Q: The target is a helix-turn-helix domain-containing protein from the Chryseobacterium group, possibly just one domain of it: MMTNITEQKLSAKLEEFERSTLYLKNNFSIAYLAVYCGVNSKYLSHLIKKHKNKDFNNYINELRINYIIDKLRKCSHHRNYKIATLAEEAGFSSPNKFSAVFKKHTSFSPSFFIKCLEKKLPEYII

The starting binder is this nanobody: QVQLVESGGGSVQAGGSLRLSCAASGSTFSIYLMGWFRQAPGKEREGVAALFPRDGDTYYANSVKGRFTVSLDNAKNTVYLQMNSLKPEDTALYYCAALELPRGPSGTPSFTGYWGQGTQVTVSA

This is the structural model for those sequences.
């Protein structure tokens, strides 16, 4: 019972974190997230695996990719950026890593995805 | 949560036609983008065509523009790739891909990509 209440509080903190841009820092680590959530790193890693079915690195990488997808949808200027610029904004150490993670997460390469958006108007999330 | 099943591949002579199908099933979330990719032996996988189910917008690679048509049957959640005027260069394993965009009332959108297992297209001279 106490564990379920603690997990509910952690899930709420993770939802708050997911709405932030903290994960875009290129040296972001599990230690920083553990401090943000008010738990130790071992417990945080366990709960991310249990509730998200992901390890920490995959969890962060998917947040970063989702962020960039939203920017590409909402902002036509981002569609004109070089892949290296998009990778840097999303917190990735290299364009090659960014493209590999983007393709793994979305099934699409960044360049092909951007081409599909080329003639579409920017979207807004209400 | 989304499962993609391709069908319709086969062997055809140059100048012929084939129609590929990609049936999507599962998830309550909307599919945002459907795409067709192909991979010939010894080559990298390349994007061929794509469709946005919500508004019907399409994209075609230059190598297939005017010959291939992507379309959607909403009732069946099935995307088709009509391939006309086929050339030996079109020989490849064709994959369907989908990008899901769930929209919740309170959360950040979470995109998830899916692949099918592929269907072989062989075009003989």

How does it sit?

A: Numbering runs sequentially along each chain, with no antibody scheme. Binder L33, F37, A50, A97 and L99 cover a hydrophobic patch around target F108, F112 and F113. In CDR2, D55 and D57 form salt bridges with target K120, while the CDR3 backbone hydrogen-bonds to target N66, H105 and S107. Every structure and outcome here is a computational prediction, with no lab measurement behind it.

Q: Each mutant builds on the best design so far, the incumbent. What about Y32S/Y114L? Y32 in CDR1 touches target R73, F113 and E123, hydrogen-bonding to the last, and Y114 in CDR3 makes a backbone hydrogen bond to target S107.

A: This mutant is expected to be a far weaker binder, and no reliable pose emerges. Losing the Y32 ring is a plausible cause, but the two edits cannot be separated.

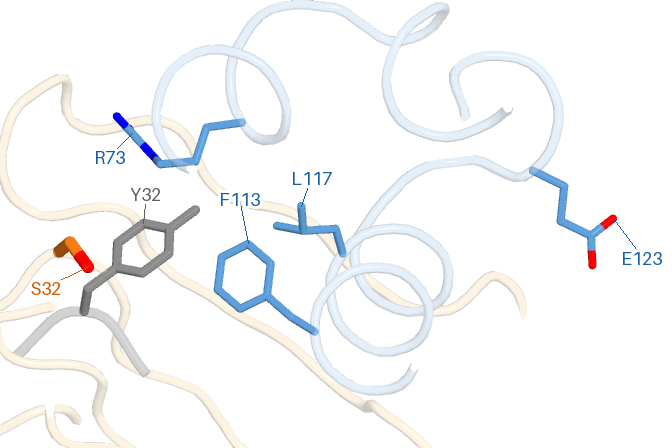
Y32S near target R73, F113, L117 and E123, with the old side chain gray, the new one orange and target residues blue. Each close-up shows one of several predicted models, with close polar atoms joined by dashes; only those that persist from model to model count as bonds in the text.

Q: And A97L, where the CDR3 alanine rests against target F108?

A: A far weaker binder is expected, with no clear placement on the target. There is probably too little room for leucine.

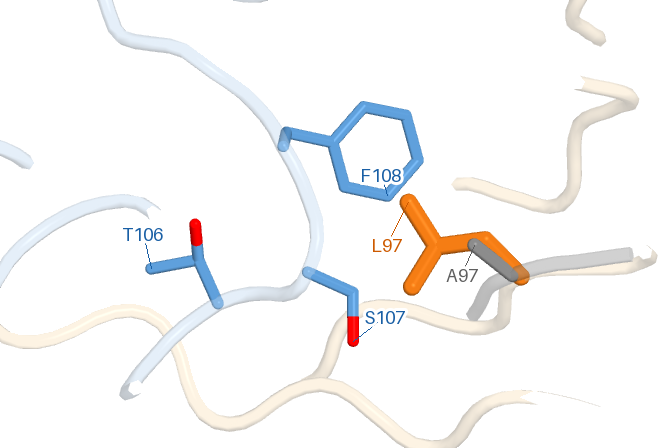
A97L overlaid on the incumbent's pose, with target T106, S107 and F108.

Q: How does S106N/G113D fare? In CDR3, S106 grazes target R19, and G113 bonds backbone to backbone with target H105.

A: It is expected to be a much weaker binder, and its pose is uncertain. A side chain at binder position 113 may disturb the close approach of the backbones, though S106N could contribute.

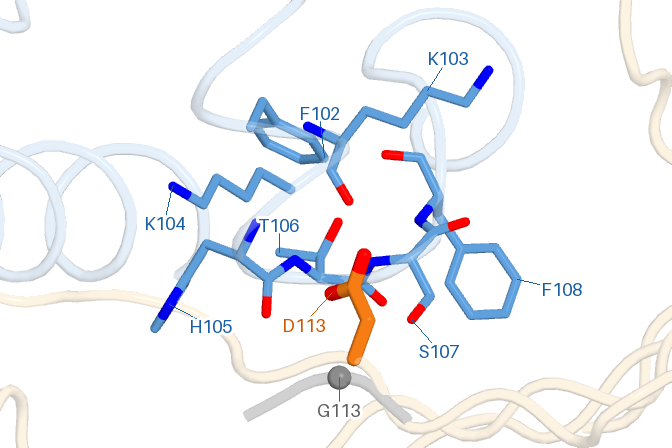
G113D overlaid on the incumbent's pose, with target F102 through F108.

Q: L99 in CDR3 lies against target T106, F108 and F113. What does L99I do?

A: The prediction is a far weaker binder that lacks a dependable pose. Isoleucine is similarly hydrophobic but branches nearer the backbone, which suggests that shape matters here.

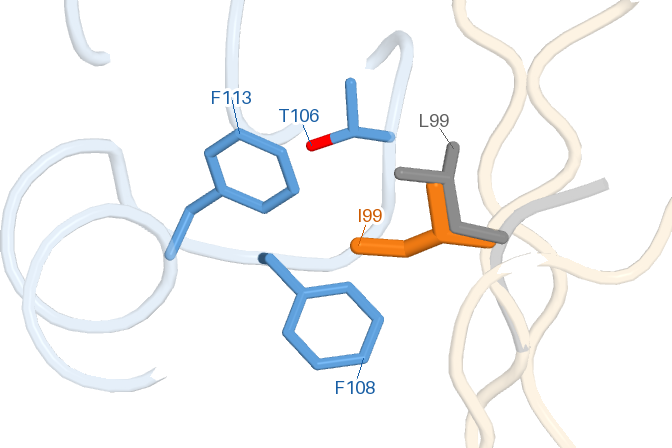
L99I overlaid on the incumbent's pose, with target T106, F108 and F113.

Q: What about L33I in CDR1? That leucine contacts target F108, F113 and C116.

A: This too is expected to be a far weaker binder. The nanobody sits differently, with I33 on target F112 and C116. The earlier branch may keep it from fitting against target F108 and F113.

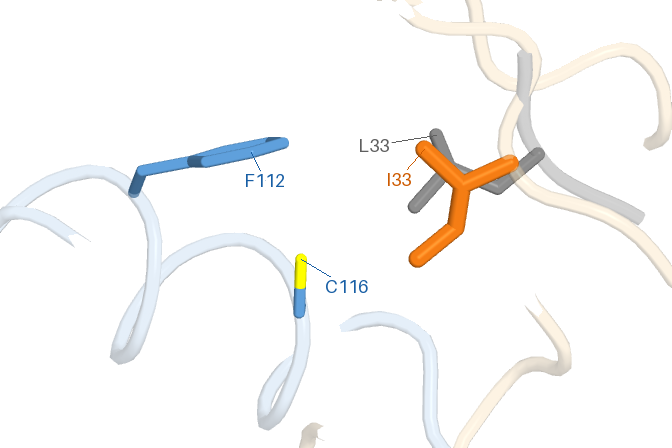
L33I with target F112 and C116, the incumbent overlaid on the mutant's pose.

Q: Y32R/Y114H revisits the tyrosines that meet target R73, F113 and E123, and target S107, respectively. What happens?

A: A weaker binder is expected. R32 forms a salt bridge with target E123 but brings its positive charge close to target R73. H114 keeps the backbone bond, and binder S106 gains contact with target E15. Repulsion and lost ring packing may outweigh those gains, although neither edit is tested alone.

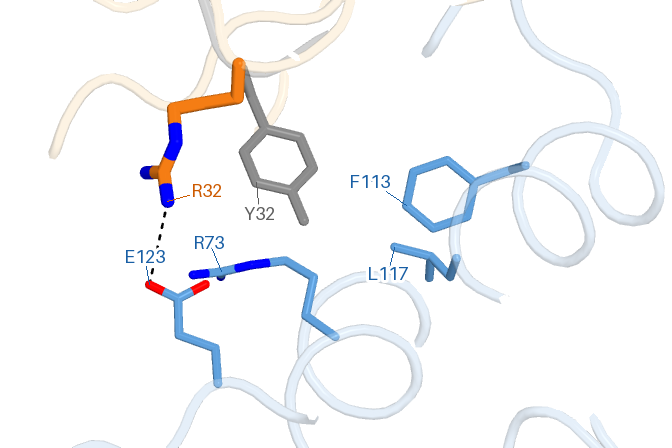
Y32R with target R73, F113, L117 and E123.

Q: And L99Y, replacing the leucine on target T106, F108 and F113?

A: It is expected to be a far weaker binder, with no convincing pose. Together with L99I, this points to a space that suits leucine and accommodates neither different branching nor a large ring.

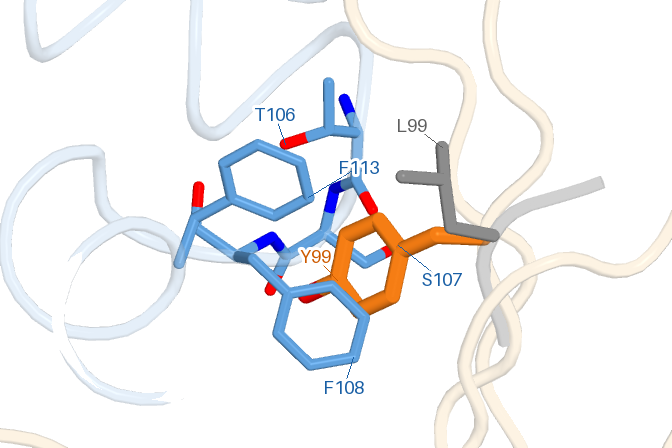
L99Y overlaid on the incumbent's pose, with target T106, S107, F108 and F113.

Q: L101 in CDR3 only brushes target R73. What comes of L101R?

A: This mutant is expected to be a stronger binder and becomes the incumbent. R101 makes no persistent target contact, and binder F111 stops packing against target N66, so the contacts do not explain the gain.

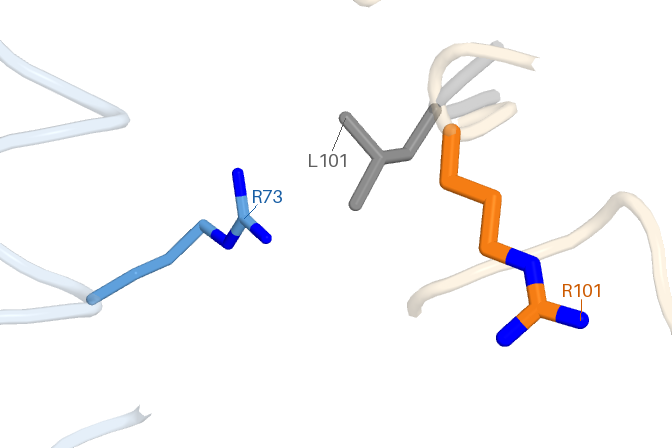
L101R with target R73.

Q: With L101R in place, what about S110T/F111R? In CDR3, S110 skims target N66, while F111 leans on target I69 and R73 and makes backbone bonds to target N66 and H105.

A: The pair is expected to give a far weaker binder, with the pose left unresolved. Arginine might pack poorly against target I69 and repel target R73, but the share due to S110T is unknown.

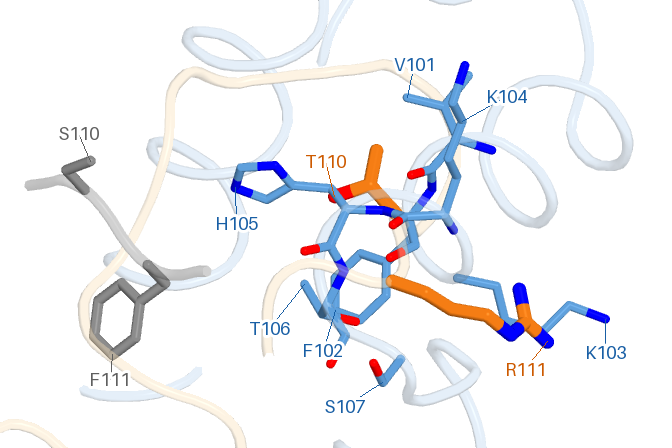
S110T/F111R overlaid on the incumbent's pose, with target V101 through S107.

Q: And F52V/F111T? F52 in CDR2 covers target C116, L117 and K120, and the F111 ring meets target I69 and R73.

A: Again a far weaker binder is predicted, and it cannot be placed reliably. Two rings give way to short, branched side chains, probably costing packing at either site or both.

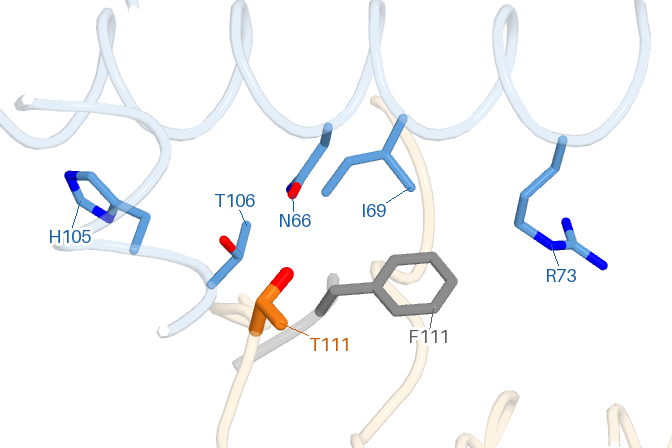
F111T with target N66, I69, R73, H105 and T106.

Q: What does G113N do alone, at the glycine whose backbone pairs with target H105?

A: That single edit is expected to make a far weaker binder, without a trustworthy pose. It supports the idea that this stretch needs glycine's small size or backbone freedom, since even an uncharged replacement fares badly.

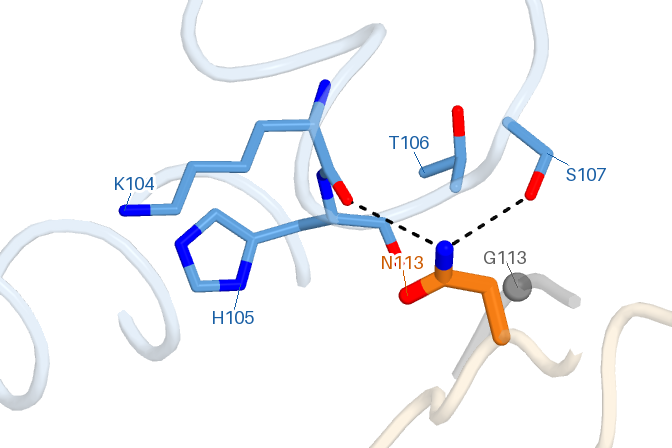
G113N with target K104, H105, T106 and S107.

Q: How about F29S/P109N? F29 in CDR1 has no lasting target contact, while P109 in CDR3 touches target D70 and makes a backbone bond to target N66.

A: A stronger binder is expected, so both edits join L101R in the incumbent. S29 stays off the target, and N109 keeps the backbone bond but loses the packing on target D70. These contacts offer no clear reason, and neither edit can be credited alone.

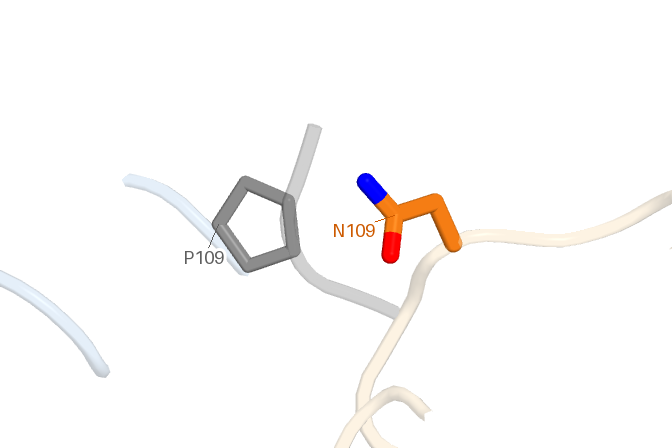
P109N, with the previous binder overlaid on the mutant's pose and no target residue near enough to draw.

Q: What happens with M34W/F52D/Y59E? M34 in CDR1 just reaches target F108. In CDR2, F52 covers target C116, L117 and K120, and Y59 lies along target F112, K115 and C116.

A: This is expected to be a far weaker binder, with no settled pose. Acidic side chains likely substitute poorly for rings on this largely hydrophobic surface, and the bulky tryptophan could disturb the nanobody's own packing. Any of the three edits could be responsible.

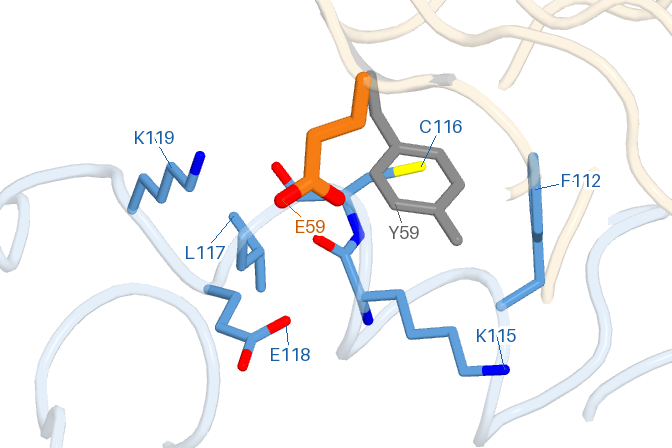
Y59E overlaid on the incumbent's pose, with target F112 and K115 through K119.

Q: What of S30R/P102R/F111Y? S30 in CDR1 and P102 in CDR3 make no regular target contact. F111 still lies on target I69 and R73, with backbone bonds to target N66 and H105.

A: This mutant is expected to be a stronger binder, and all three edits carry forward. Y111 keeps the backbone bonds, packs against target N66, I69, D70 and R73, and adds hydrogen bonds to D70 and R73. Neither new arginine holds a target contact.

Elsewhere, binder S106 gains packing on target E15 and a backbone bond to target R19, which binder T108 also touches. Binder L33 and D57 lose packing on target C116 and K120, respectively, and binder S110 loses a hydrogen bond to target E62. Tyrosine plausibly helps by keeping the ring while offering a hydroxyl to charged neighbors, but its effect is not isolated.

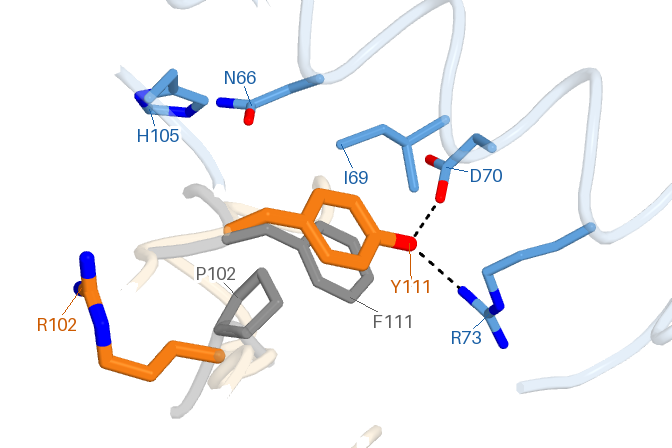
F111Y and P102R with target N66, I69, D70, R73 and H105.

Q: And A50Y/P105N? A50 in CDR2 sits against target F112, and P105 in CDR3 lightly touches target E15.

A: A far weaker binder is expected. Y50 contacts target C116 instead and hydrogen-bonds to its backbone, while N105 still only grazes target E15. Binder F37, Y59 and G113 gain contacts with target C116, K119 and T106, respectively, but binder Y32 loses its hold on target F113 and E123. The larger residue at position 50 may push the interface out of register, though P105N could play a part.

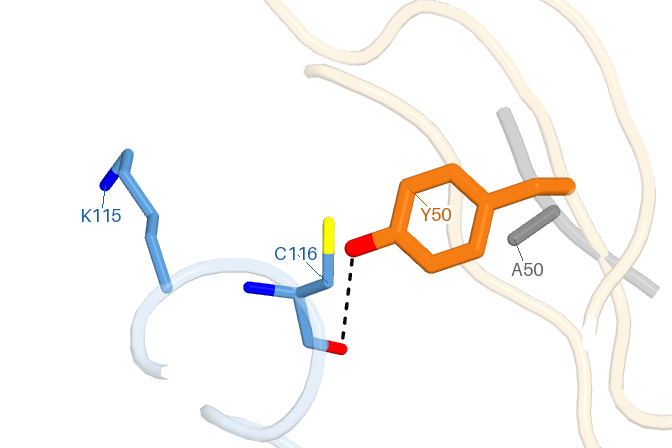
A50Y with target K115 and C116, the incumbent overlaid on the mutant's pose.

Q: Which design comes out best overall?

A: The one carrying F29S/S30R/L101R/P102R/P109N/F111Y. It is expected to be a far stronger binder than the start, and its interface is confidently predicted. Its sequence is: QVQLVESGGGSVQAGGSLRLSCAASGSTSRIYLMGWFRQAPGKEREGVAALFPRDGDTYYANSVKGRFTVSLDNAKNTVYLQMNSLKPEDTALYYCAALERRRGPSGTNSYTGYWGQGTQVTVSA

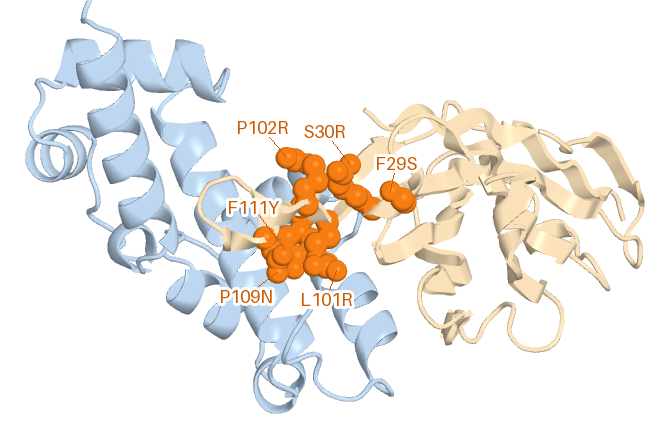
The final complex, with the target pale blue, the binder pale orange and the side chains that differ from the start as orange spheres.

Q: What does this target want from a binder?

A: The predictions favor a closely fitted hydrophobic surface over target F108, F112 and F113: leucines at binder positions 33 and 99, alanines at 50 and 97, and F37 alongside. Around it they favor keeping the rings of binder Y32, F52 and Y59, although these change only in combination with other edits. Binder D55 and D57, never varied, pair with target K120.

In CDR3 they favor glycine at 113 for backbone pairing with target H105, and an aromatic residue at 111, where tyrosine can also bond to target D70 and R73. In the final model, polar binder S106 and N109 hydrogen-bond to target E18 and D70, respectively. The predictions argue against extra bulk or altered branching in the hydrophobic center, a side chain at 113, and short or charged replacements for the interface rings.